The target is the (S)-ureidoglycine aminohydrolase cupin domain-containing protein from Actinomycetes.

Target sequence: MSSIRKFDPKTIAVESKPRDDSDAQVWANRLYTSADEKQFHGVWQAAPGVHANLPGQETVVVLEGRATVTGQNGASIDVAAGDLVFVDAGEVATWTVHEQLRKVFVINTP

Starting nanobody, numbered sequentially along the chain: AVQLQASGGGFVQPGGSLRLSCAASGFTFSINTMGWFRQAPGKEREFVSYIGGIKGTTYYADSVKGRFTISRDNSKNTVYLQMNSLRAEDTATYYCAKERPYDGGFKEEEYSYWGQGTQVTVSS

Structure prediction before any mutation:
Amino acid sequence: MSSIRKFDPKTIAVESKPRDDSDAQVWANRLYTSADEKQFHGVWQAAPGVHANLPGQETVVVLEGRATVTGQNGASIDVAAGDLVFVDAGEVATWTVHEQLRKVFVINTP
Amino acid sequence: AVQLQASGGGFVQPGGSLRLSCAASGFTFSINTMGWFRQAPGKEREFVSYIGGIKGTTYYADSVKGRFTISRDNSKNTVYLQMNSLRAEDTATYYCAKERPYDGGFKEEEYSYWGQGTQVTVSS
């Protein structure tokens, strides 16, 4: 069992996902699942559109694209390539993707 | 913590009906896809049905399509499986599960938080 792995997150292949919580095409590649199934890490890609996300706590590095991330109380931030983004556990974040976006995600569920 | 509790199983004759319930807590139920899986003794857990949270899109395994109906009540944080025209091959422990983040579909590994399930026995 390998214990050290390296990927190029900008180019790694991603798989089309049938997402009910998105109004546009989504792709993902879940590269890590913890033994207790509470941590999930990988790459996510989305076409322009509205994508509702509720992953638990999420840490994101945006690799490509642009989006507005809106919390459930209406507060929002604009994000683009190079940004480090934190979504607190319990936040229902909506990603309004303006240009196709690719992100590394690190998710910790409660 | 996320908790899922399936109930409503029992003994039924072939051709009969049962309605299963799955009470959920510990996450925002209304936007999450929920799934039903089943496992007969000595067999792998197999997909039965899922229902999306946002749009409510439903999907069924071929073996149950037309006989089973999945639904949800977001005010009660509960997903249901109405099982009609039951057959002996439907005998199994039925489990509900929550999709993993950014996953979803027909595969067991795309879901988490399995409970103890509820037994359905169709005796011929």

Every structure and binding outcome here is computed rather than measured.

## Variant 1: Two loops

We begin with Ile54Asn, Lys55Asn and Tyr102Leu. In the binder's CDR2 loop, Ile54 and Lys55 contact the target's Asp20 to Ser22. In CDR3, Tyr102 rests against target Trp44, Phe105 and Ile107 and hydrogen-bonds to Asn53, Glu58 and Lys103.

Computed binding goes down, and no reliable pose emerges. Leucine lacks tyrosine's ring and hydroxyl, a plausible cause, though the three substitutions cannot be separated.

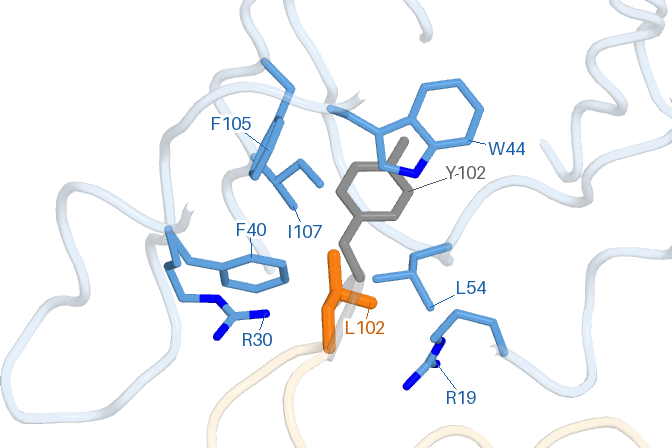
Tyr102Leu near target Trp44, Phe105 and Ile107, with the old side chain gray, the new orange and target residues blue. Each close-up shows one of several predicted models, with close polar atoms joined by dashes; the text goes by what most predictions agree on, which may be fewer bonds.

## Variant 2: CDR3's acids

Next come Glu99Asp, Asp103Phe and Glu109Ile. Glu99 forms a salt bridge with target Arg19, Asp103 bridges Lys17 and Arg30, and Glu109 grazes Arg30.

This variant badly underperforms in silico and cannot be placed confidently. Removing acids opposite a basic patch probably contributes.

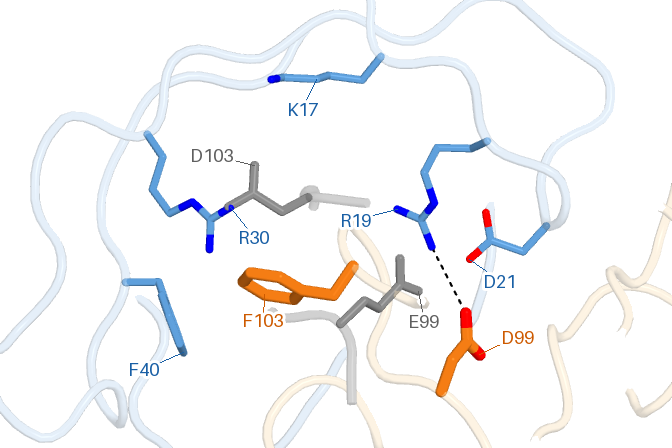
Asp103Phe and Glu99Asp near target Lys17, Arg19 and Arg30.

## Variant 3: Position 111

Tyr111Trp enlarges a CDR3 residue with no consistent target contact.

Computed binding goes up, making this our working design. Tryptophan also makes no consistent contact, but binder Arg100 gains a backbone hydrogen bond to target Arg19, suggesting an indirect effect on loop shape.

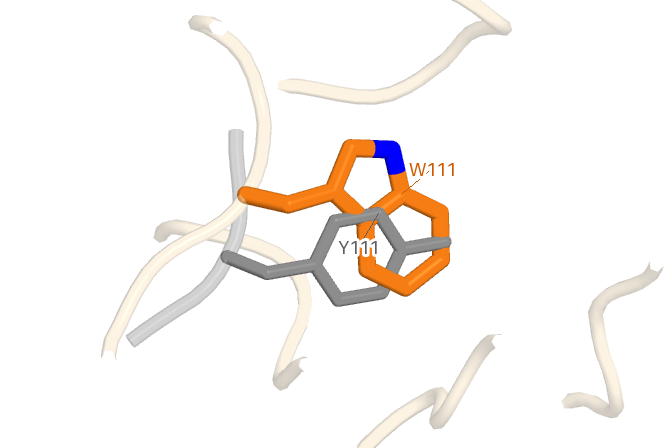
Tyr111Trp, with no target residue close enough to draw.

## Variant 4: A longer acid

Asp103Glu lengthens the acid that bridges target Lys17 and Arg30.

It underperforms in silico. Both bridges survive, but binder Arg100 and Glu109 lose backbone hydrogen bonds to target Arg19 and Arg30, respectively. The extra length may nudge the loop.

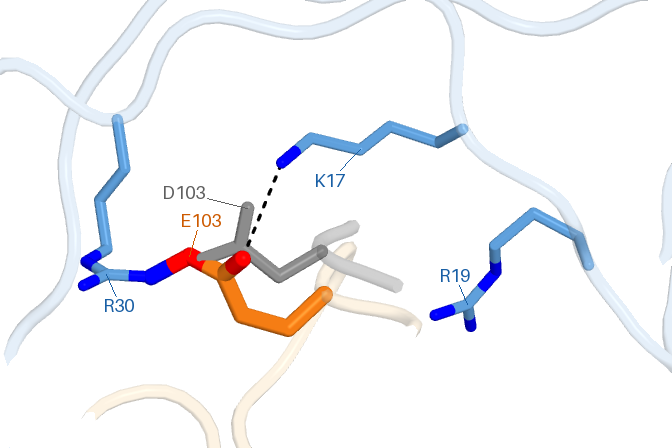
Asp103Glu beside target Lys17, Arg19 and Arg30.

## Variant 5: A ring in CDR2

Now take Ile54Tyr. The isoleucine lies against target Asp21, with a backbone hydrogen bond to Asp20.

This outperforms the working design in silico, so we keep it. Tyrosine retains those contacts and reaches target Ala52, which may outweigh binder Arg100 losing its bond to target Arg19.

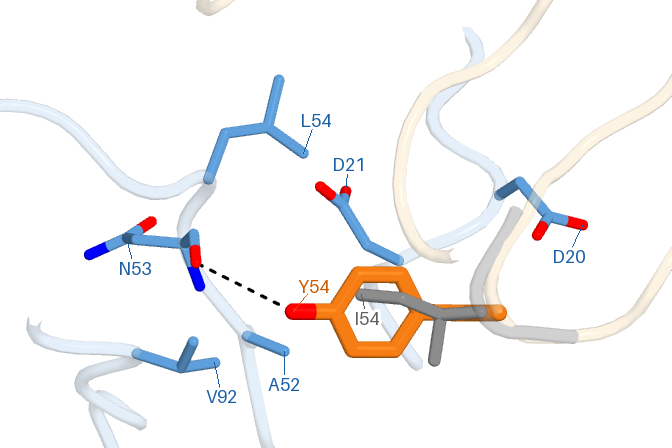
Ile54Tyr near target Asp20, Asp21 and Ala52.

## Variant 6: Along CDR3

Consider Pro101Glu, Asp103Tyr and Ser112Tyr. Pro101 sits against target Phe40 and Ile107, Asp103 bridges the basic patch, and Ser112 hydrogen-bonds to target Glu37.

Computed binding goes down sharply, leaving no trustworthy pose. Putting charge on a hydrophobic surface while removing it from a basic one plausibly hurts twice.

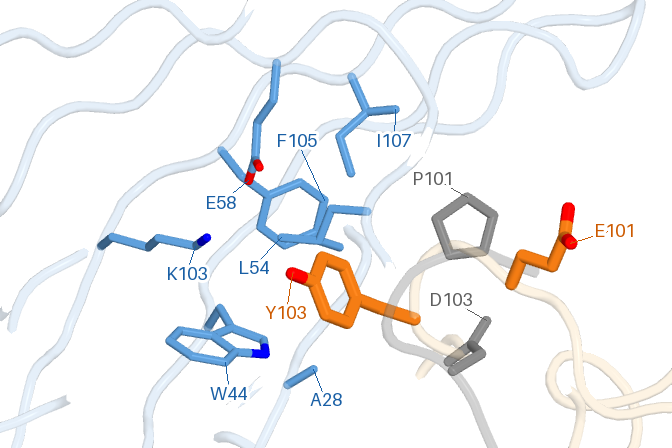
Asp103Tyr and Pro101Glu with target Trp44, Phe105 and Ile107.

## Variant 7: All three loops

Here we have Ile31Tyr, Gly52Lys and Arg100Tyr. CDR1's Ile31 touches target Leu54, CDR2's Gly52 brushes Asp20, and CDR3's Arg100 pairs with Glu37 and leans on Phe40.

The combination underperforms in silico. All three make new contacts, including Tyr31 with target Pro55 and Gly90, but binder Tyr54 and Lys55 lose backbone bonds to Asp20. Added bulk may displace CDR2.

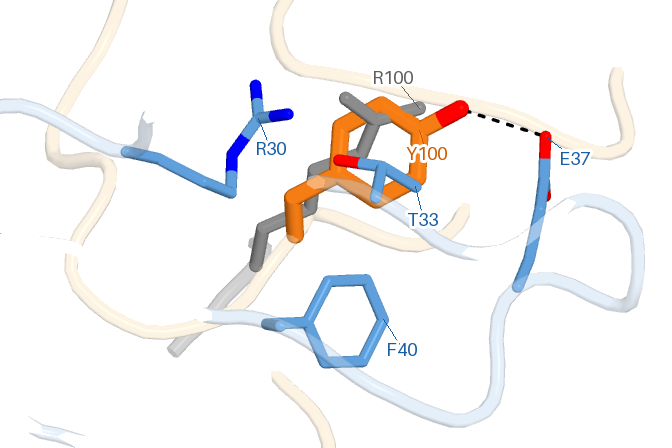
Arg100Tyr among target Arg30, Thr33, Glu37 and Phe40.

## Variant 8: Valine at 103

Asp103Val makes the partner of target Lys17 and Arg30 hydrophobic.

Computed binding goes down. Valine touches both, plus Ala28, but cannot form salt bridges, and binder Glu110 switches from Lys17 to Arg30. This lone substitution suggests that the charge matters.

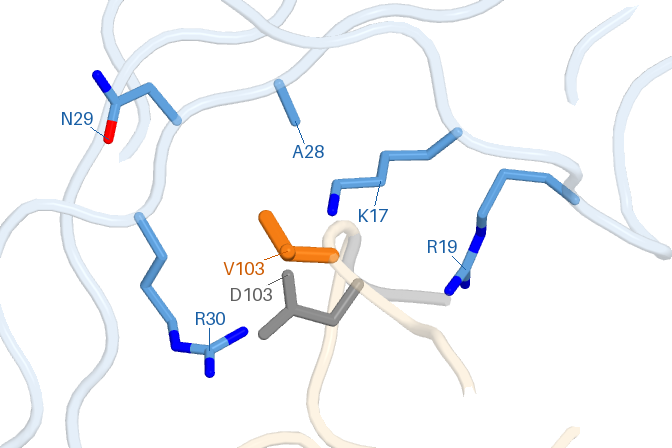
Asp103Val near target Lys17, Ala28 and Arg30.

## Variant 9: Three aromatics

Now try Asn32Phe, Arg100Tyr and Asp103Trp. CDR1's Asn32 has no regular partner, Arg100 contacts target Glu37 and Phe40, and Asp103 bridges the basic patch.

In silico, this underperforms by a wide margin. The salt bridges at 100 and 103 disappear, the pose shifts, and binder Tyr102 loses target Asn53. Lost charge and added bulk could both contribute.

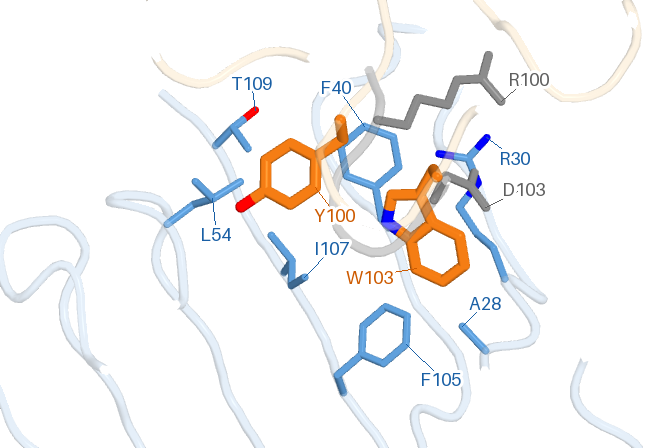
Asp103Trp and Arg100Tyr near target Ala28, Arg30, Phe40 and Phe105.

## Variant 10: Histidines and arginine

Next are Asn32His, Arg100His and Tyr102Arg. Asn32 lacks a steady partner, Arg100 meets target Glu37 and Phe40, and Tyr102 occupies the target's pocket around Trp44.

Computed binding goes down. His32 reaches target Leu54, while His100 loses the Glu37 bridge. Arg102 pairs with target Glu58 but approaches the positive Lys103, so this pocket may prefer a neutral hydroxyl.

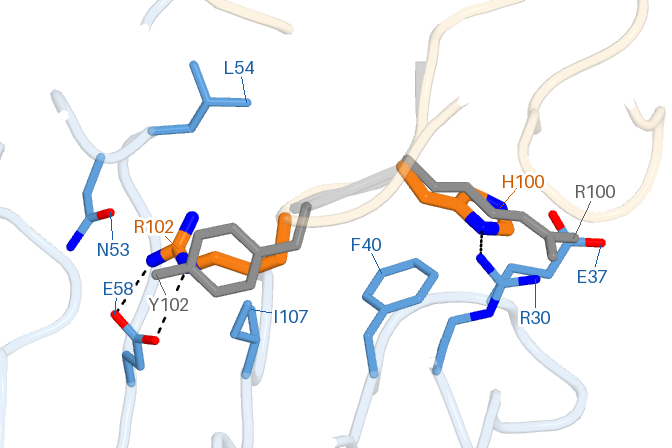
Tyr102Arg and Arg100His near target Arg30, Phe40, Asn53 and Glu58.

## Variant 11: The end of CDR3

Tyr113Arg replaces a residue hydrogen-bonded to the backbone of target Glu37.

Computed binding holds about level, so Tyr113 stays. Arginine keeps that bond and adds one to target Pro110's backbone, perhaps offset by binder Ser112 losing its bond to Glu37.

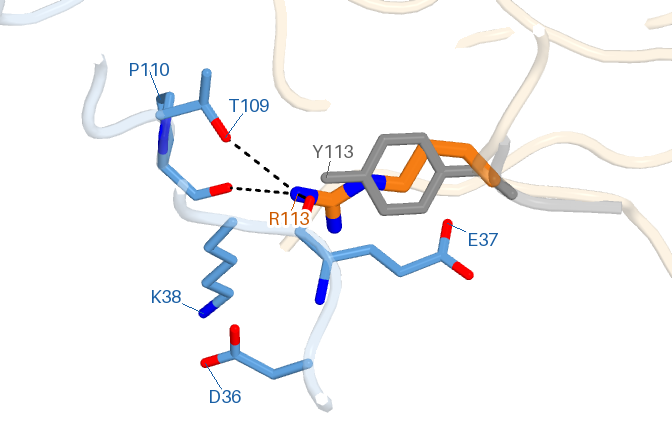
Tyr113Arg near target Glu37, Thr109 and Pro110.

## Variant 12: CDR1 and CDR3

Take Ile31Asp, Pro101Leu and Tyr113Phe. On the target, Ile31 touches Leu54, Pro101 meets Arg30, Phe40 and Ile107, and Tyr113 bonds to Glu37.

Computed binding goes down steeply. The pose moves, Leu101 trades Ile107 for Thr33 and Glu37, Phe113 loses steady contact, and binder Tyr102 leaves target Trp44. Proline's rigidity may help position that tyrosine, though this variant doesn't isolate it.

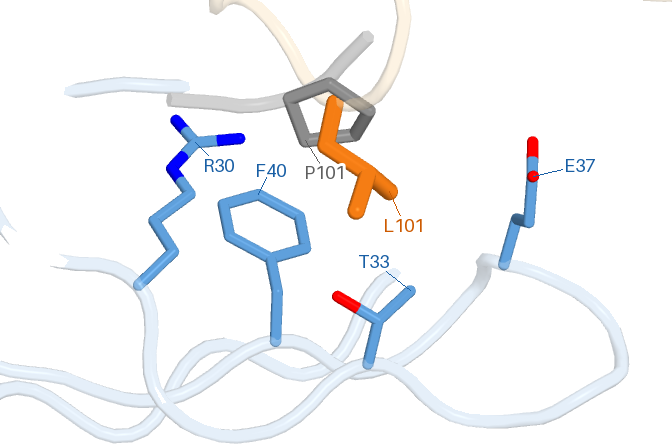
Pro101Leu near target Thr33, Glu37 and Phe40, with the old binder laid onto the new pose.

## Variant 13: Redistributing charge

Now combine Arg100Ile, Asp103Glu and Tyr113Arg. Arg100 contacts target Glu37 and Phe40, Asp103 bridges Lys17 and Arg30, and Tyr113 bonds to Glu37.

The variant outperforms in silico, and all three carry forward. Ile100 nestles against target Arg30 and Phe40, Glu103 keeps both bridges, and Arg113 bonds to target Thr109 and Pro110. Removing a positive charge near Arg30 may help. The other two substitutions brought no gain alone, but Arg100Ile might depend on them.

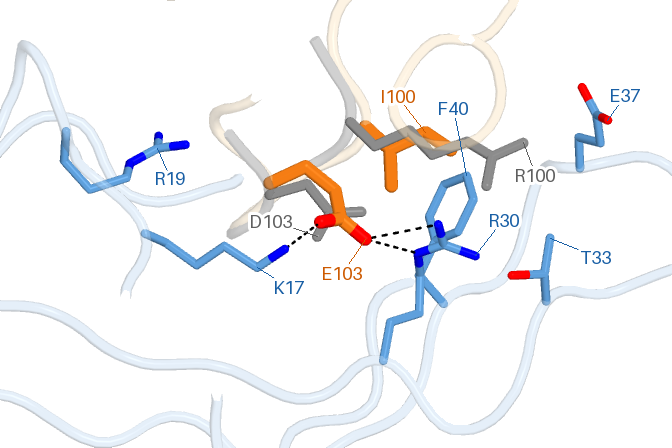
Asp103Glu and Arg100Ile near target Lys17, Arg30 and Phe40.

## Variant 14: Smaller or neutral

Next come Ile31Thr, Glu99Gln and Ser112Ala. Ile31 now touches target Val92, Glu99 bridges Arg19, and Ser112 only skims Glu37.

Computed binding goes up, giving a new working design. Yet Thr31, Gln99 and Ala112 merely graze target Pro55, Arg19 and Glu37, respectively, and a salt bridge is gone. The contacts don't explain this gain.

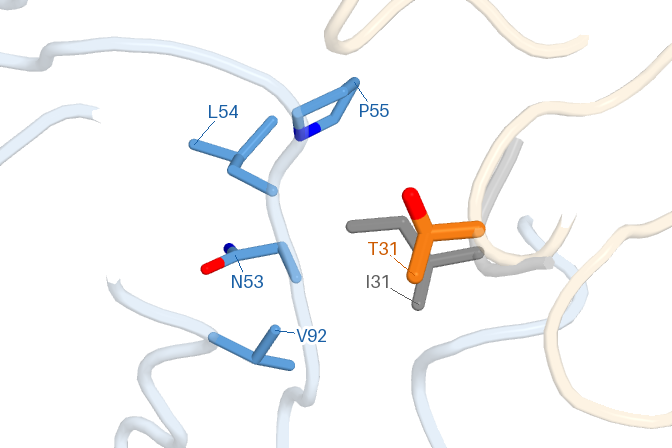
Ile31Thr near target Leu54, Pro55 and Val92.

## Variant 15: Position 27

Phe27Arg changes a CDR1 residue that scarcely reaches target Pro110.

It underperforms in silico. Arginine finds no lasting partner, so contacts tell us little. Perhaps phenylalanine supports CDR1's own shape.

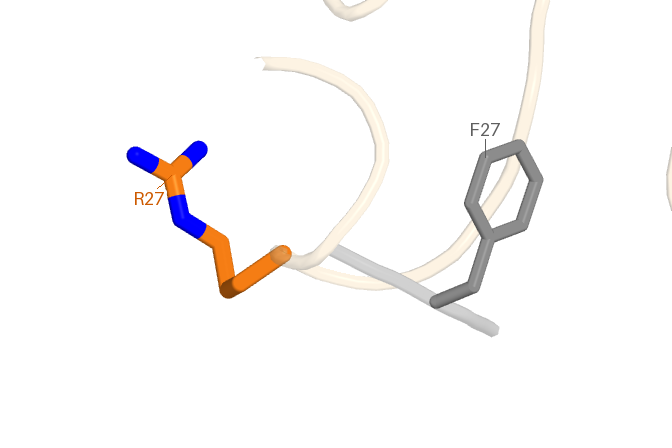
Phe27Arg, with the old binder laid onto the new pose and no target residue close enough to draw.

## Variant 16: CDR2 and position 113

Consider Tyr54Val, Lys55Arg and Arg113Tyr. Tyr54 touches target Asp20, Asp21 and Ala52, Lys55 holds Asp20, and Arg113 bonds to the backbones of Glu37 and Pro110.

Computed binding goes down. Arg55 reaches target Ser22 and Asp23, but Val54 loses Ala52 and Tyr113 loses Pro110. Those losses may outweigh the gains.

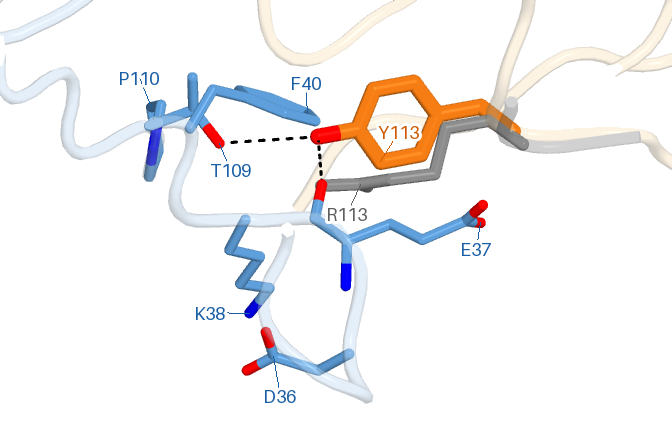
Arg113Tyr near target Glu37, Thr109 and Pro110.

## Variant 17: Valine at 54

What about Tyr54Val alone, removing the ring from target Asp20, Asp21 and Ala52?

Computed binding is essentially unchanged, and we retain tyrosine. Valine contacts target Asp21 and Asn53, apparently compensating. The previous decline therefore probably involves the other substitutions.

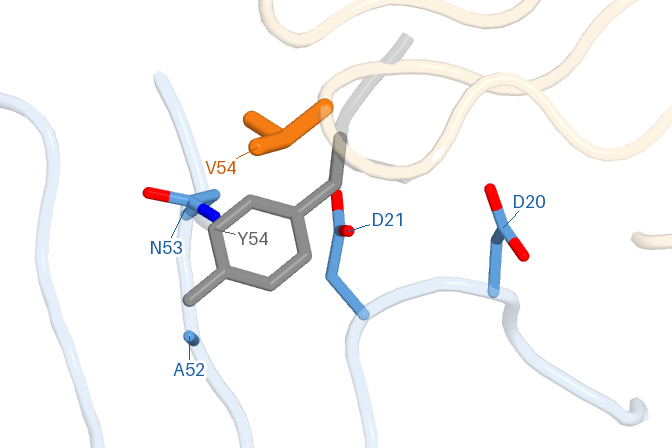
Tyr54Val beside target Asp20, Asp21, Ala52 and Asn53.

## Variant 18: Exchanging polarity

Here are Ile100Thr, Pro101Gln and Arg113Leu. Ile100 and Pro101 together cover target Arg30, Phe40 and Ile107, while Arg113 bonds to Glu37 and Pro110.

This underperforms severely in silico, with no dependable pose. Polar residues probably suit the Phe40 surface poorly, and leucine's side chain cannot hydrogen-bond.

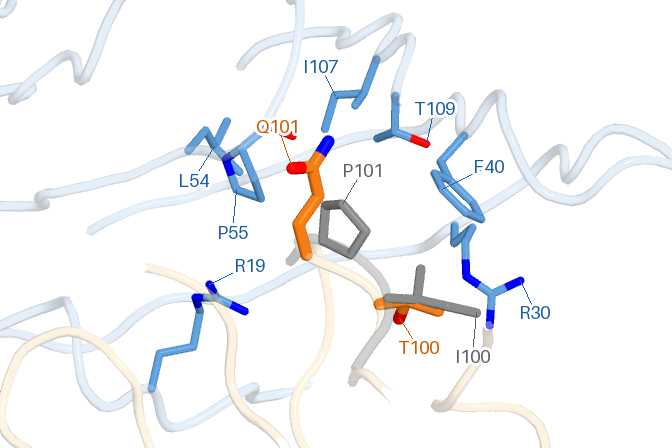
Pro101Gln and Ile100Thr near target Arg30, Phe40 and Ile107, with the variant laid onto the earlier design's pose.

## What this target wants

The best design is variant 14, with predicted binding far above the start and a confidently modelled interface. It carries Ile31Thr, Ile54Tyr, Glu99Gln, Arg100Ile, Asp103Glu, Tyr111Trp, Ser112Ala and Tyr113Arg.

Final sequence: AVQLQASGGGFVQPGGSLRLSCAASGFTFSTNTMGWFRQAPGKEREFVSYIGGYKGTTYYADSVKGRFTISRDNSKNTVYLQMNSLRAEDTATYYCAKQIPYEGGFKEEEWARWGQGTQVTVSS

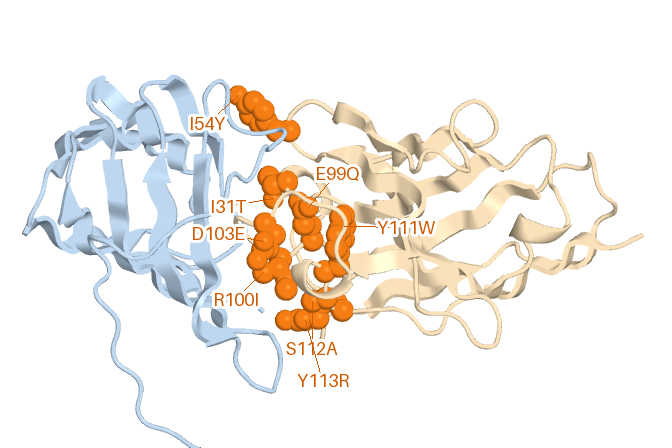
The final complex, target pale blue and binder pale orange, with side chains that differ from the start as orange spheres.

The predictions favor an interface centered on CDR3. Binder Tyr102 offers a ring to target Trp44, Phe105 and Ile107, and hydrogen bonds to Asn53, Glu58 and Lys103. Beside it, nonpolar Ile100 and rigid Pro101 cover target Phe40, although these three positions only ever change alongside others. Binder position 103 calls for an acid facing target Lys17 and Arg30. Glutamate ends up there, but aspartate does better in the direct comparison.

Around that center, binder residues 55 to 57 hold target Asp20 through their backbones, Glu110 pairs with target Lys17, and Arg113 donates hydrogen bonds to the target's backbone. Tyrosine or valine serves at binder position 54, and Trp111 and Phe27 are favored despite little direct contact.

The predictions argue against replacing the binder's Pro101 or Tyr102, putting hydrophobic or aromatic side chains at 103, and adding bulk that loosens CDR2 from the target's Asp20 loop.